Designing a minibinder against PaaK

The target is the bacterial phenylacetate-CoA oxygenase/reductase subunit PaaK: MSAAPQFHTLTVSHVDAEAANAVALSFHIPADLQSTFAFEPGQFLTLRATIEGQDVRRSYSICSTPQTLTRDGVLQVGIRAVDGGLFSNWATTQLKAGDTLQVMPPQGRFGVQRARALHRVGFAAGSGITPILSIMASTLESQAESKFTLVYGNRHMASVMFNEALQDLKDRYPDRLTLIHILSRQAQEVPLLEGRIDGGKVRAIITALLPVKSMDEVFVCGPEAMIEATEAALIDAGVSAKRVHSERFTSSTPTAPRKSSTTQTDPSKNAIQLRIVLDGKPYDMTMGPDDHVLDVALNHGLDLPYSCKGGVCCTCRAKVMEGKVEMSKNFTLEPWEMEQGFVLSCQARPTTASVVVSFDER

The starting binder has 76 residues: RRRRRRERRLQQQRLEILILEAYYLLTKKKVKNEEEFKRLSKEIWKKFHKKFKKYGLPISKEQFIEKLRELYRRFR

Structure prediction before any mutation:
């Protein structure tokens, strides 16, 4: 097998109802897979299932802690049903304890970047709570001198995902955890706590409750517009961009059908030459200038790591060994990674007559 | 028993939200000294007192003022 991560069969140990048409999905992790599924808070799992005859993959942030994995052999994700989402609607209505799923080991770059932070702050909306819950719980469990403040946007209290888990944490850490609920469809005693998390709201919270100097590390997860507005407001208020970390969830809408038009049996002598290195073996194929490396390779029958196909996760990361490519979208790779030749294969189009891409480099 | 535990949790959560809202109102007044802090906290208590009673929340005026003081220290 390649150095690329592989799917493992895991058993669902619990499916617990959560608000907002969501479930908390718990996996039993056998002892021989504990090191394989070790993770940093903020990372996600990619789940794979056959649903209505279709092979479907979706990524969900781990909302449990590394300590829970070590102590209990459990990993948990939160899944909210999304209109038109094949996987999320299946998972929230059909999945039961005892069922099995194919699960890729943890991936992702979202998480703690500073080893020492006295005050970490999370801005979450809806299911955006899932990676932030893991970061928050881990911070409180492992760093006795650290505090955490959560700003959590929802429609009303009845729609708060993981409300009981948040209260459990508040009960354990009453002096180190502050929970600030912003409710868009429920009246509160003060306007500060009503509405959505937008730029004005973030500035008002900073002014009234969270001085800029107190925010050593900030985590933002929720809808794209909320992320953009929160980042902009924090930076404008003087929070260093290096201290602000955001996680984008992929669109629940499946990507447009991926092209297979030019790479299968294209007789053109002007096609671009693509070599994929996987498990130390070369696979030669052709591609067109508008094709993406990942799609071409998948159409040739290679089993390669991917999830979002949208440039927001790093699961499809590969290294260009020869030739050059251009990425259509990149929300996750850092400049230093690109300087070393790493690309998101799902977004990579060739700009040279031949390209060699390795999935064995990490 | 499970129902009684959930009701207690909902009450505790509501208490925490109301305390935070009261703290926000206090911060808008830009308190300068201990005497002003106590006076304004008592005025804000009167505003929230009916809600504490309505929801059966077990908090005294003295506990309320101390919770506001703890938030002030936390957020300075």
């Amino acid at each position: 097998m390649s150095a690329a991560p592989q799917f493992h069969t895991l058993t669902v140990s619990h499916v617990d109802a959560e608000a907002a048409n969501a479930v908390a999905l718990s996996f039993h992790i056998p002892a021989d897979l504990q090191s394989t599924f070790a993770f940093e808070p903020g990372q996600f799992l990619t789940l794979r299932a056959t649903i209505e005859g279709q092979d479907v993959r979706r990524s969900y942030s781990i909302c449990s802690t590394p300590q829970t994995l070590t102590r209990d052999g459990v990993l948990q994700v939160g899944i909210r049903a999304v209109d038109g989402g094949l996987f999320s609607n299946w998972a929230t209505t059909q999945l039961k304890a005892g069922d099995t799923l194919q699960v890729m080991p943890p991936q992702g770059r979202f998480g703690v970047q500073r080893a020492r932070a006295l005050h970490r702050v999370g801005f979450a909306a809806g299911s955006g709570i899932t990676p932030i819950l893991s970061i928050m719980a881990s911070t409180l469990e492992s760093q006795a001198e650290s505090k955490f403040t959560l700003v959590y946007g929802n429609r009303h209290m009845a729609s708060v995902m993981f409300n009981e888990a948040l209260q459990d944490l508040k009960d354990r850490y009453p002096d180190r955890l502050t929970l600030i609920h912003i409710l868009s469809r429920q009246a509160q005693e003060v306007p500060l706590l009503e509405g959505r998390i937008d730029g004005g709201k973030v500035r008002a919270i900073i002014t009234a409750l969270l001085p800029v100097k107190s925010m050593d590390e900030v985590f933002v997860c929720g809808p794209e517009a909320m992320i953009e507005a929160t980042e902009a407001a924090l930076i404008d208020a003087g929070v260093s961009a290096k201290r602000v970390h955001s996680e984008r969830f992929t669109s629940s809408t499946p990507t447009a059908p991926r092209k297979s038009s030019t790479t299968q049996t294209d007789p053109s002598k002007n096609a671009i030459q693509l070599r994929i290195v996987l498990d130390g073996k070369p696979y030669d194929m052709t591609m067109g200038p508008d094709d993406h490396v990942l799609d071409v390779a998948l159409n040739h029958g290679l089993d390669l790591p991917y999830s979002c196909k949208g440039g927001v996760c790093c699961t499809c990361r590969a290294k260009v060994m020869e030739g050059k490519v251009e990425m259509s979208k990149n929300f996750t790779l850092e400049p230093w990674e690109m300087e070393q030749g790493f690309v998101l294969s799902c977004q990579a189009r060739p700009t040279t007559a031949s390209v060699v891409v390795s999935f064995d480099e990490r | 028993r499970r129902r009684r535990r959930r009701e207690r949790r909902l009450q505790q959560q509501r208490l925490e939200i109301l305390i935070l809202e009261a703290y926000y109102l206090l911060t808008k007044k830009k308190v300068k000294n201990e005497e002003e802090f106590k006076r304004l906290s008592k005025e804000i208590w009167k505003k929230f007192h009916k809600k504490f009673k309505k929801y059966g929340l077990p908090i005294s005026k003295e506990q309320f003022i101390e919770k506001l003081r703890e938030l002030y220290r936390r957020f300075r």

All structures and binding effects described here are computed predictions, not laboratory measurements.

The site on PaaK includes a polar stretch (N163, E164, Q167, D168, K170, D171), a strand carrying T178, I180 and H181, and a loop carrying E189, V190, L192 and L193. The target's M157 and L209 add further nonpolar surface. The binder lays its first helix across this site, while its second helix reaches the target's E189 and its third sits near the target's T178. Each mutant is built on and compared with the baseline, the best design so far.

1. Does R to H at position 2 tend to improve or spoil binding? It is predicted to do neither. This position sits at the beginning of the binder's first helix, where neither arginine nor histidine keeps a lasting contact with PaaK. The baseline stays as it is.

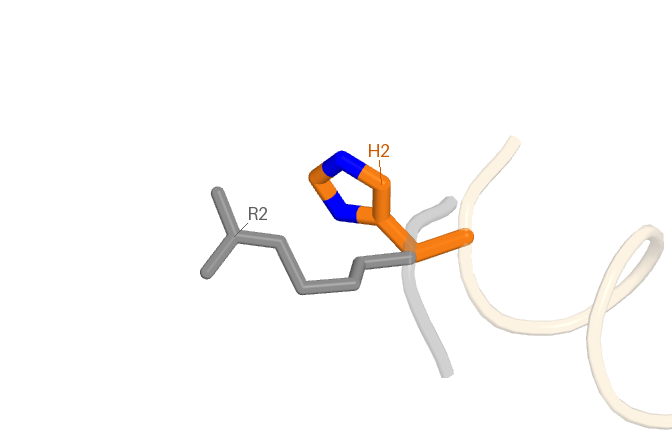
R to H at position 2, with the old side chain gray and the new one orange; target residues, blue in these close-ups, are too far away to appear here. These views use one predicted model apiece and draw its polar contacts as dashes; a bond that most other predictions lack is treated as absent in the text.

2. Up, down or flat: where does E to P at position 21 send binding? Down, in the prediction. The glutamate, in the first helix, hydrogen-bonds to the backbone of the target's E189 and rests against E189, V190 and L193. With proline, the binder cannot be placed reliably. Proline cannot offer that side-chain bond and tends to disrupt helices, and either could explain the loss.

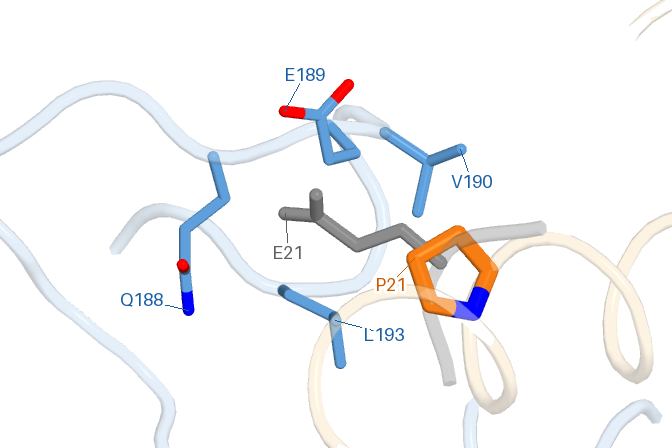
E to P at position 21, beside the target's Q188, E189, V190 and L193.

3. Suppose F to I is introduced at position 75: what happens to binding? Predicted binding stays about level. The phenylalanine, in the third helix, lies against the target's T178, L209 and L210. Isoleucine gives up L209, while the binder's T27 and R74 pick up contacts elsewhere. The aromatic ring appears dispensable, but without a clear gain the baseline keeps it.

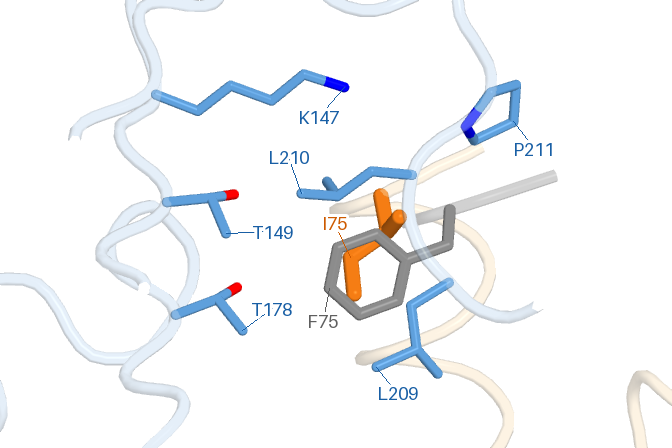
F to I at position 75, with target residues including T178, L209 and L210.

4. Is H to K at position 49 likely to help or harm binding? Neither, according to the prediction. Histidine and lysine both stay out of regular contact with PaaK at this second-helix position. The binder's R74 gains a backbone hydrogen bond with the target's K147, to no evident effect.

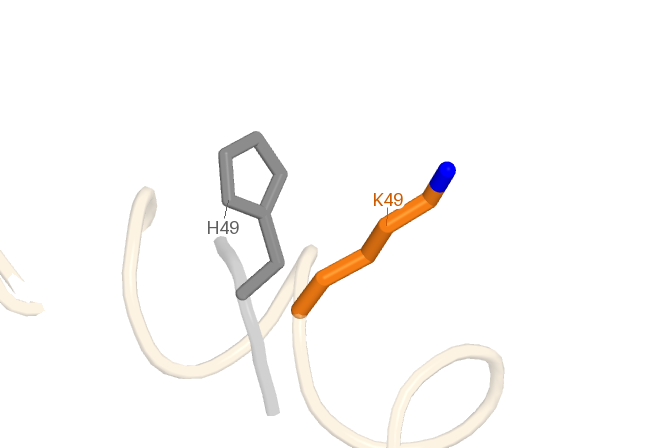
H to K at position 49, with no target residue near enough to show.

5. Does E to S at position 16 move binding up, move it down or leave it flat? The computed result is flat. The glutamate, in the first helix, leans on the target's K170, and the shorter serine loses that contact. Despite the opposite charges, the pairing seems to contribute little.

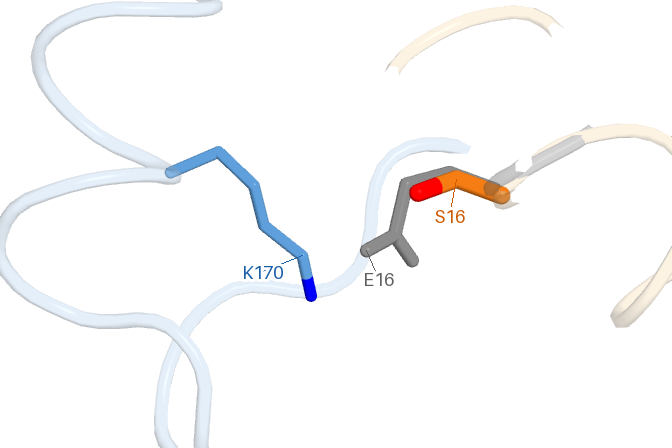
E to S at position 16, next to the target's K170.

6. What happens to binding with E to D at position 21? It is predicted to decrease. Aspartate keeps the negative charge but is one carbon shorter, and the mutant has no dependable bound structure. Charge alone is evidently not enough. The position may need glutamate's reach to meet the backbone of the target's E189 while lying along V190 and L193.

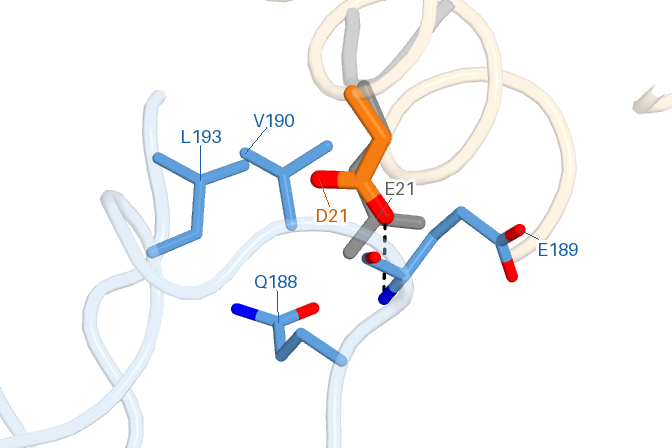
E to D at position 21, with the target's Q188, E189, V190 and L193.

7. Does Y to I at position 24 tend to improve or spoil binding? It improves predicted binding greatly. The tyrosine, in the first helix, touches the target's V190, L192 and A208. Isoleucine keeps V190 and L192 and trades A208 for L193 and L209, although the binder's F75 loses touch with the target's L210. A compact, branched hydrocarbon probably fits this cluster of valine and leucines better than a broad ring with a polar tip. This mutant becomes the baseline.

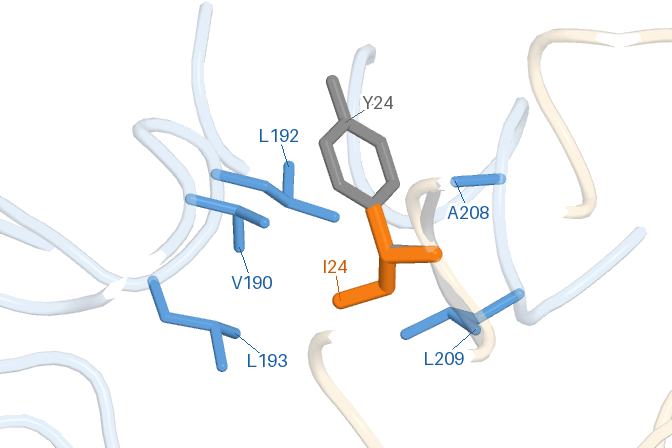
Y to I at position 24, among the target's V190, L192, L193, A208 and L209.

8. Up, down or flat for R to M at position 74? Predicted binding goes down. The arginine, in the third helix, hydrogen-bonds to the target's T178 and the backbone of P174, though it sits near the like-charged K170. Methionine loses those bonds and settles against the target's K147 and R176. The binder's F75 gains contacts, while its F48 leaves the target's E189. The hydrogen bonds seem worth more than relief from the repulsion, and arginine stays.

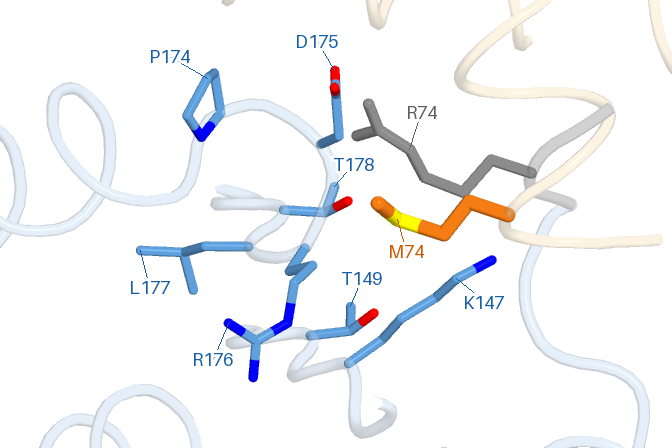
R to M at position 74, with target residues including K147, P174, R176 and T178.

9. If L to M is introduced at position 20, what happens to binding? It decreases in the prediction. The leucine, in the first helix, rests on the target's I180. Methionine keeps that contact and adds the target's L209, and the binder's I17 picks up the target's H181, so the contacts do not explain the decline. One possibility is that the more flexible methionine costs more to hold in place.

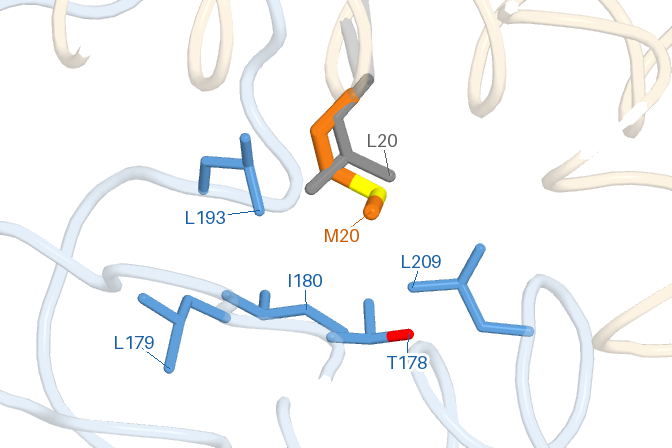
L to M at position 20, near the target's T178, L179, I180, L193 and L209.

10. Would E to K at position 21 strengthen or weaken binding? It is expected to weaken it. Lysine still hydrogen-bonds to the backbone of the target's E189 and touches V190, but no longer lies against E189 or L193. Other contacts shift too: the binder's E16 gains a salt bridge with the target's K170, while Q13 and L20 lose their hold on the target's M157, N163 and I180. The first helix may sit less well as a whole.

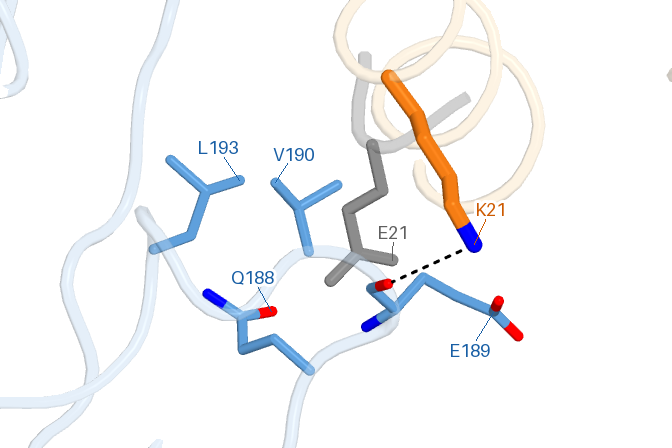
E to K at position 21, alongside the target's Q188, E189, V190 and L193.

11. Up, down or flat: how does Q to L at position 13 affect binding? Up, by a large predicted margin. The glutamine, in the first helix, touches the target's M157 and Q167 and hydrogen-bonds to N163. Leucine gives up that bond and nestles among the target's M157, V160, N163 and H181. Covering this partly nonpolar patch probably pays more than the hydrogen bond does. Among other shifts, the salt bridge to the target's E164 passes from the binder's R9 to its R5. This mutant, which also carries I24, is the new baseline.

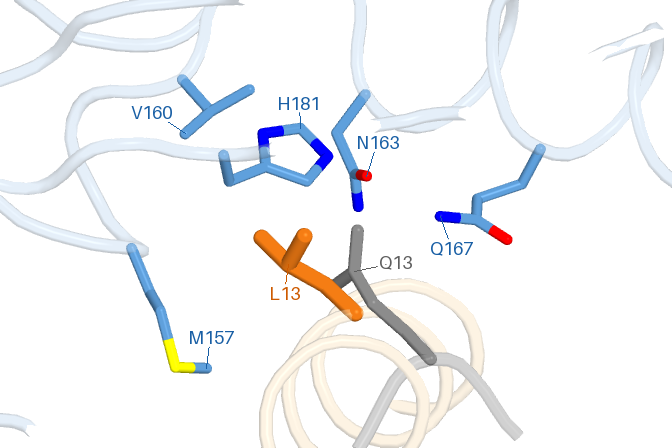
Q to L at position 13, with the target's M157, V160, N163, Q167 and H181.

12. What happens to binding once L to R is introduced at position 20? Predicted binding falls sharply. In this baseline, the leucine sits against the target's I180 and L193. The arginine mutant yields no trustworthy bound arrangement, so its contacts are unknown. A likely cause is the cost of forcing a long, charged side chain onto a hydrophobic surface.

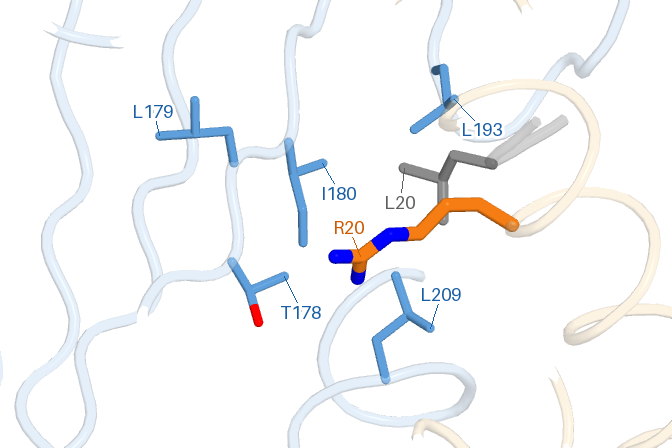
L to R at position 20, with target residues including I180, L193 and L209.

13. Does P to K at position 58 tend to improve or spoil binding? The prediction suggests neither. This residue lies in a binder loop and has no persistent partner on PaaK in either form. A salt bridge appears between the binder's K47 and the target's E189, but brings no clear benefit.

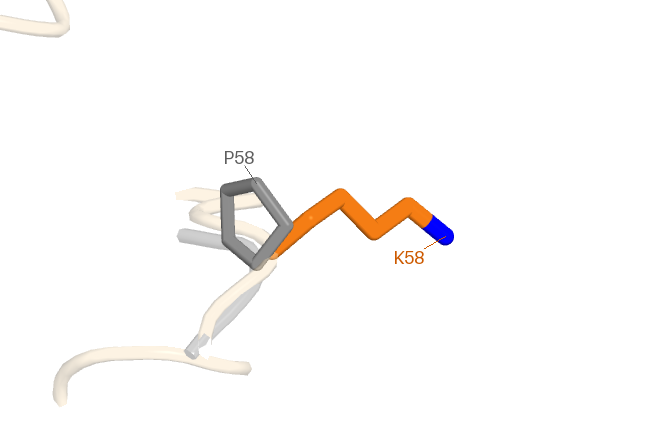
P to K at position 58, with no target residue close enough to appear.

14. Is binding up, down or flat after R to K at position 6? Flat, as modelled. The arginine, early in the first helix, only grazes the target's A17, E18, A19 and E164, while lysine rests against E164. Both are positively charged, and this edge of the interface seems indifferent to their shapes.

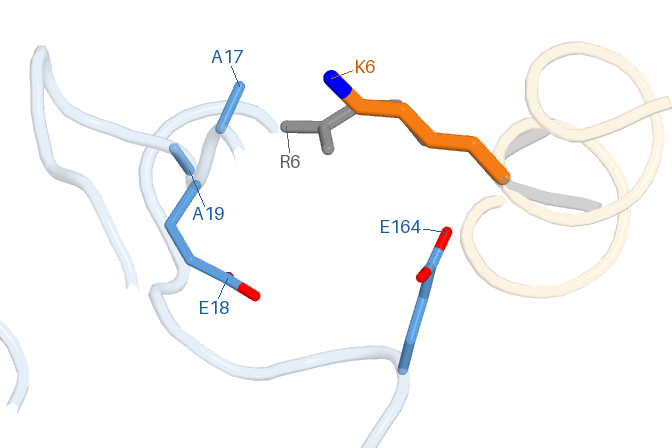
R to K at position 6, near the target's A17, E18, A19 and E164.

15. Suppose R to K is introduced at position 9: what does binding do? It is predicted to stay put. The arginine, in the first helix, forms salt bridges with the target's D168 and D171 and a backbone hydrogen bond with N163. Lysine preserves all of these, which suggests that either long, positive side chain can serve this acidic patch.

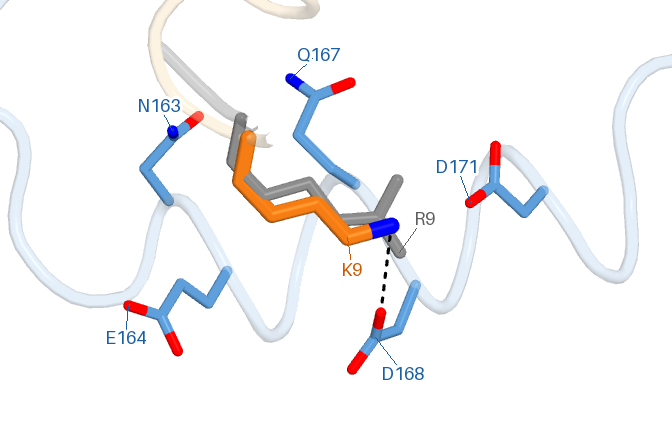
R to K at position 9, facing the target's N163, E164, Q167, D168 and D171.

16. Is R to Y at position 14 likely to help or harm binding? It seems to do neither in the prediction. Both side chains reach from the first helix to the target's M157, so an arginine stem and a tyrosine ring may provide similar cover. The binder's K51 also stops pressing against the target's E189, and the substitution is not kept.

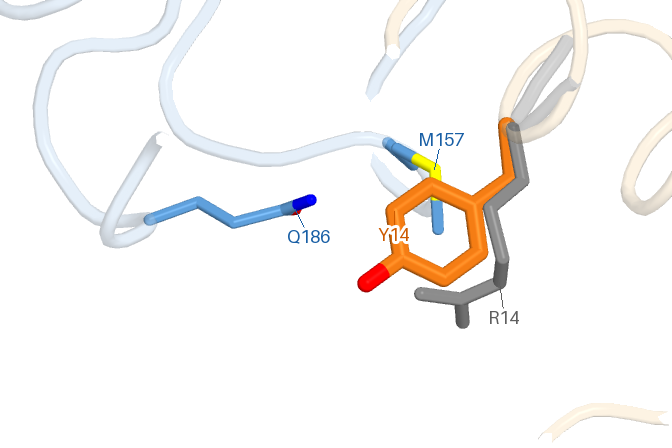
R to Y at position 14, beside the target's M157 and Q186.

The best design overall is mutant 11, which combines Y to I at position 24 with Q to L at position 13. It is predicted to bind far better than the starting binder.

Its sequence is: RRRRRRERRLQQLRLEILILEAYILLTKKKVKNEEEFKRLSKEIWKKFHKKFKKYGLPISKEQFIEKLRELYRRFR

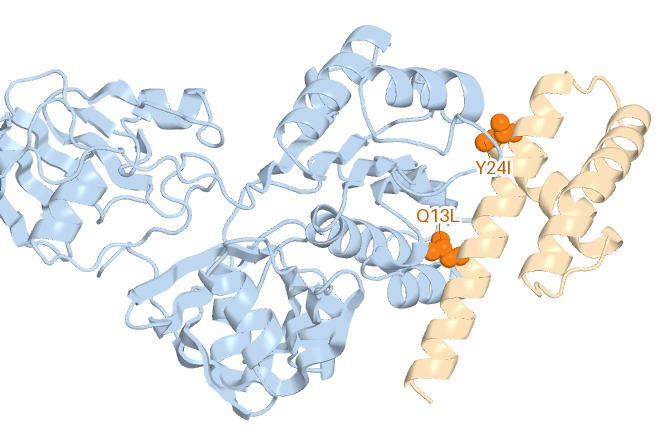
The whole final complex, with PaaK in pale blue, the binder in pale orange and the substituted side chains, L13 and I24, as orange spheres.

The predictions favor a first helix that presents branched, nonpolar side chains to PaaK. Leucine at position 13 covers the patch around the target's M157 and V160, leucine at 20 meets I180 and L193, and isoleucine at 24 fits against V190, L192 and L193. Shape appears to matter along with hydrophobicity, since tyrosine at 24 and methionine at 20 both fare worse.

They also favor particular polar residues around that core. Glutamate at binder position 21 bonds to the backbone of the target's E189 and V190, and arginine at 74 bonds to the target's T178 and nearby backbone. At position 9, either arginine or lysine pairs with the target's D168 and D171, although an uncharged residue there is untested. Binder positions 2, 6, 14, 16, 49, 58 and 75 each tolerate the one substitution tried.

For predicted binding, the changes to avoid are arginine at position 20 above all, methionine at 20 or 74, and proline, aspartate or lysine at 21. Overall, the predictions favor a snug aliphatic face on the first helix, with the hydrogen bonds from E21 and R74 left intact.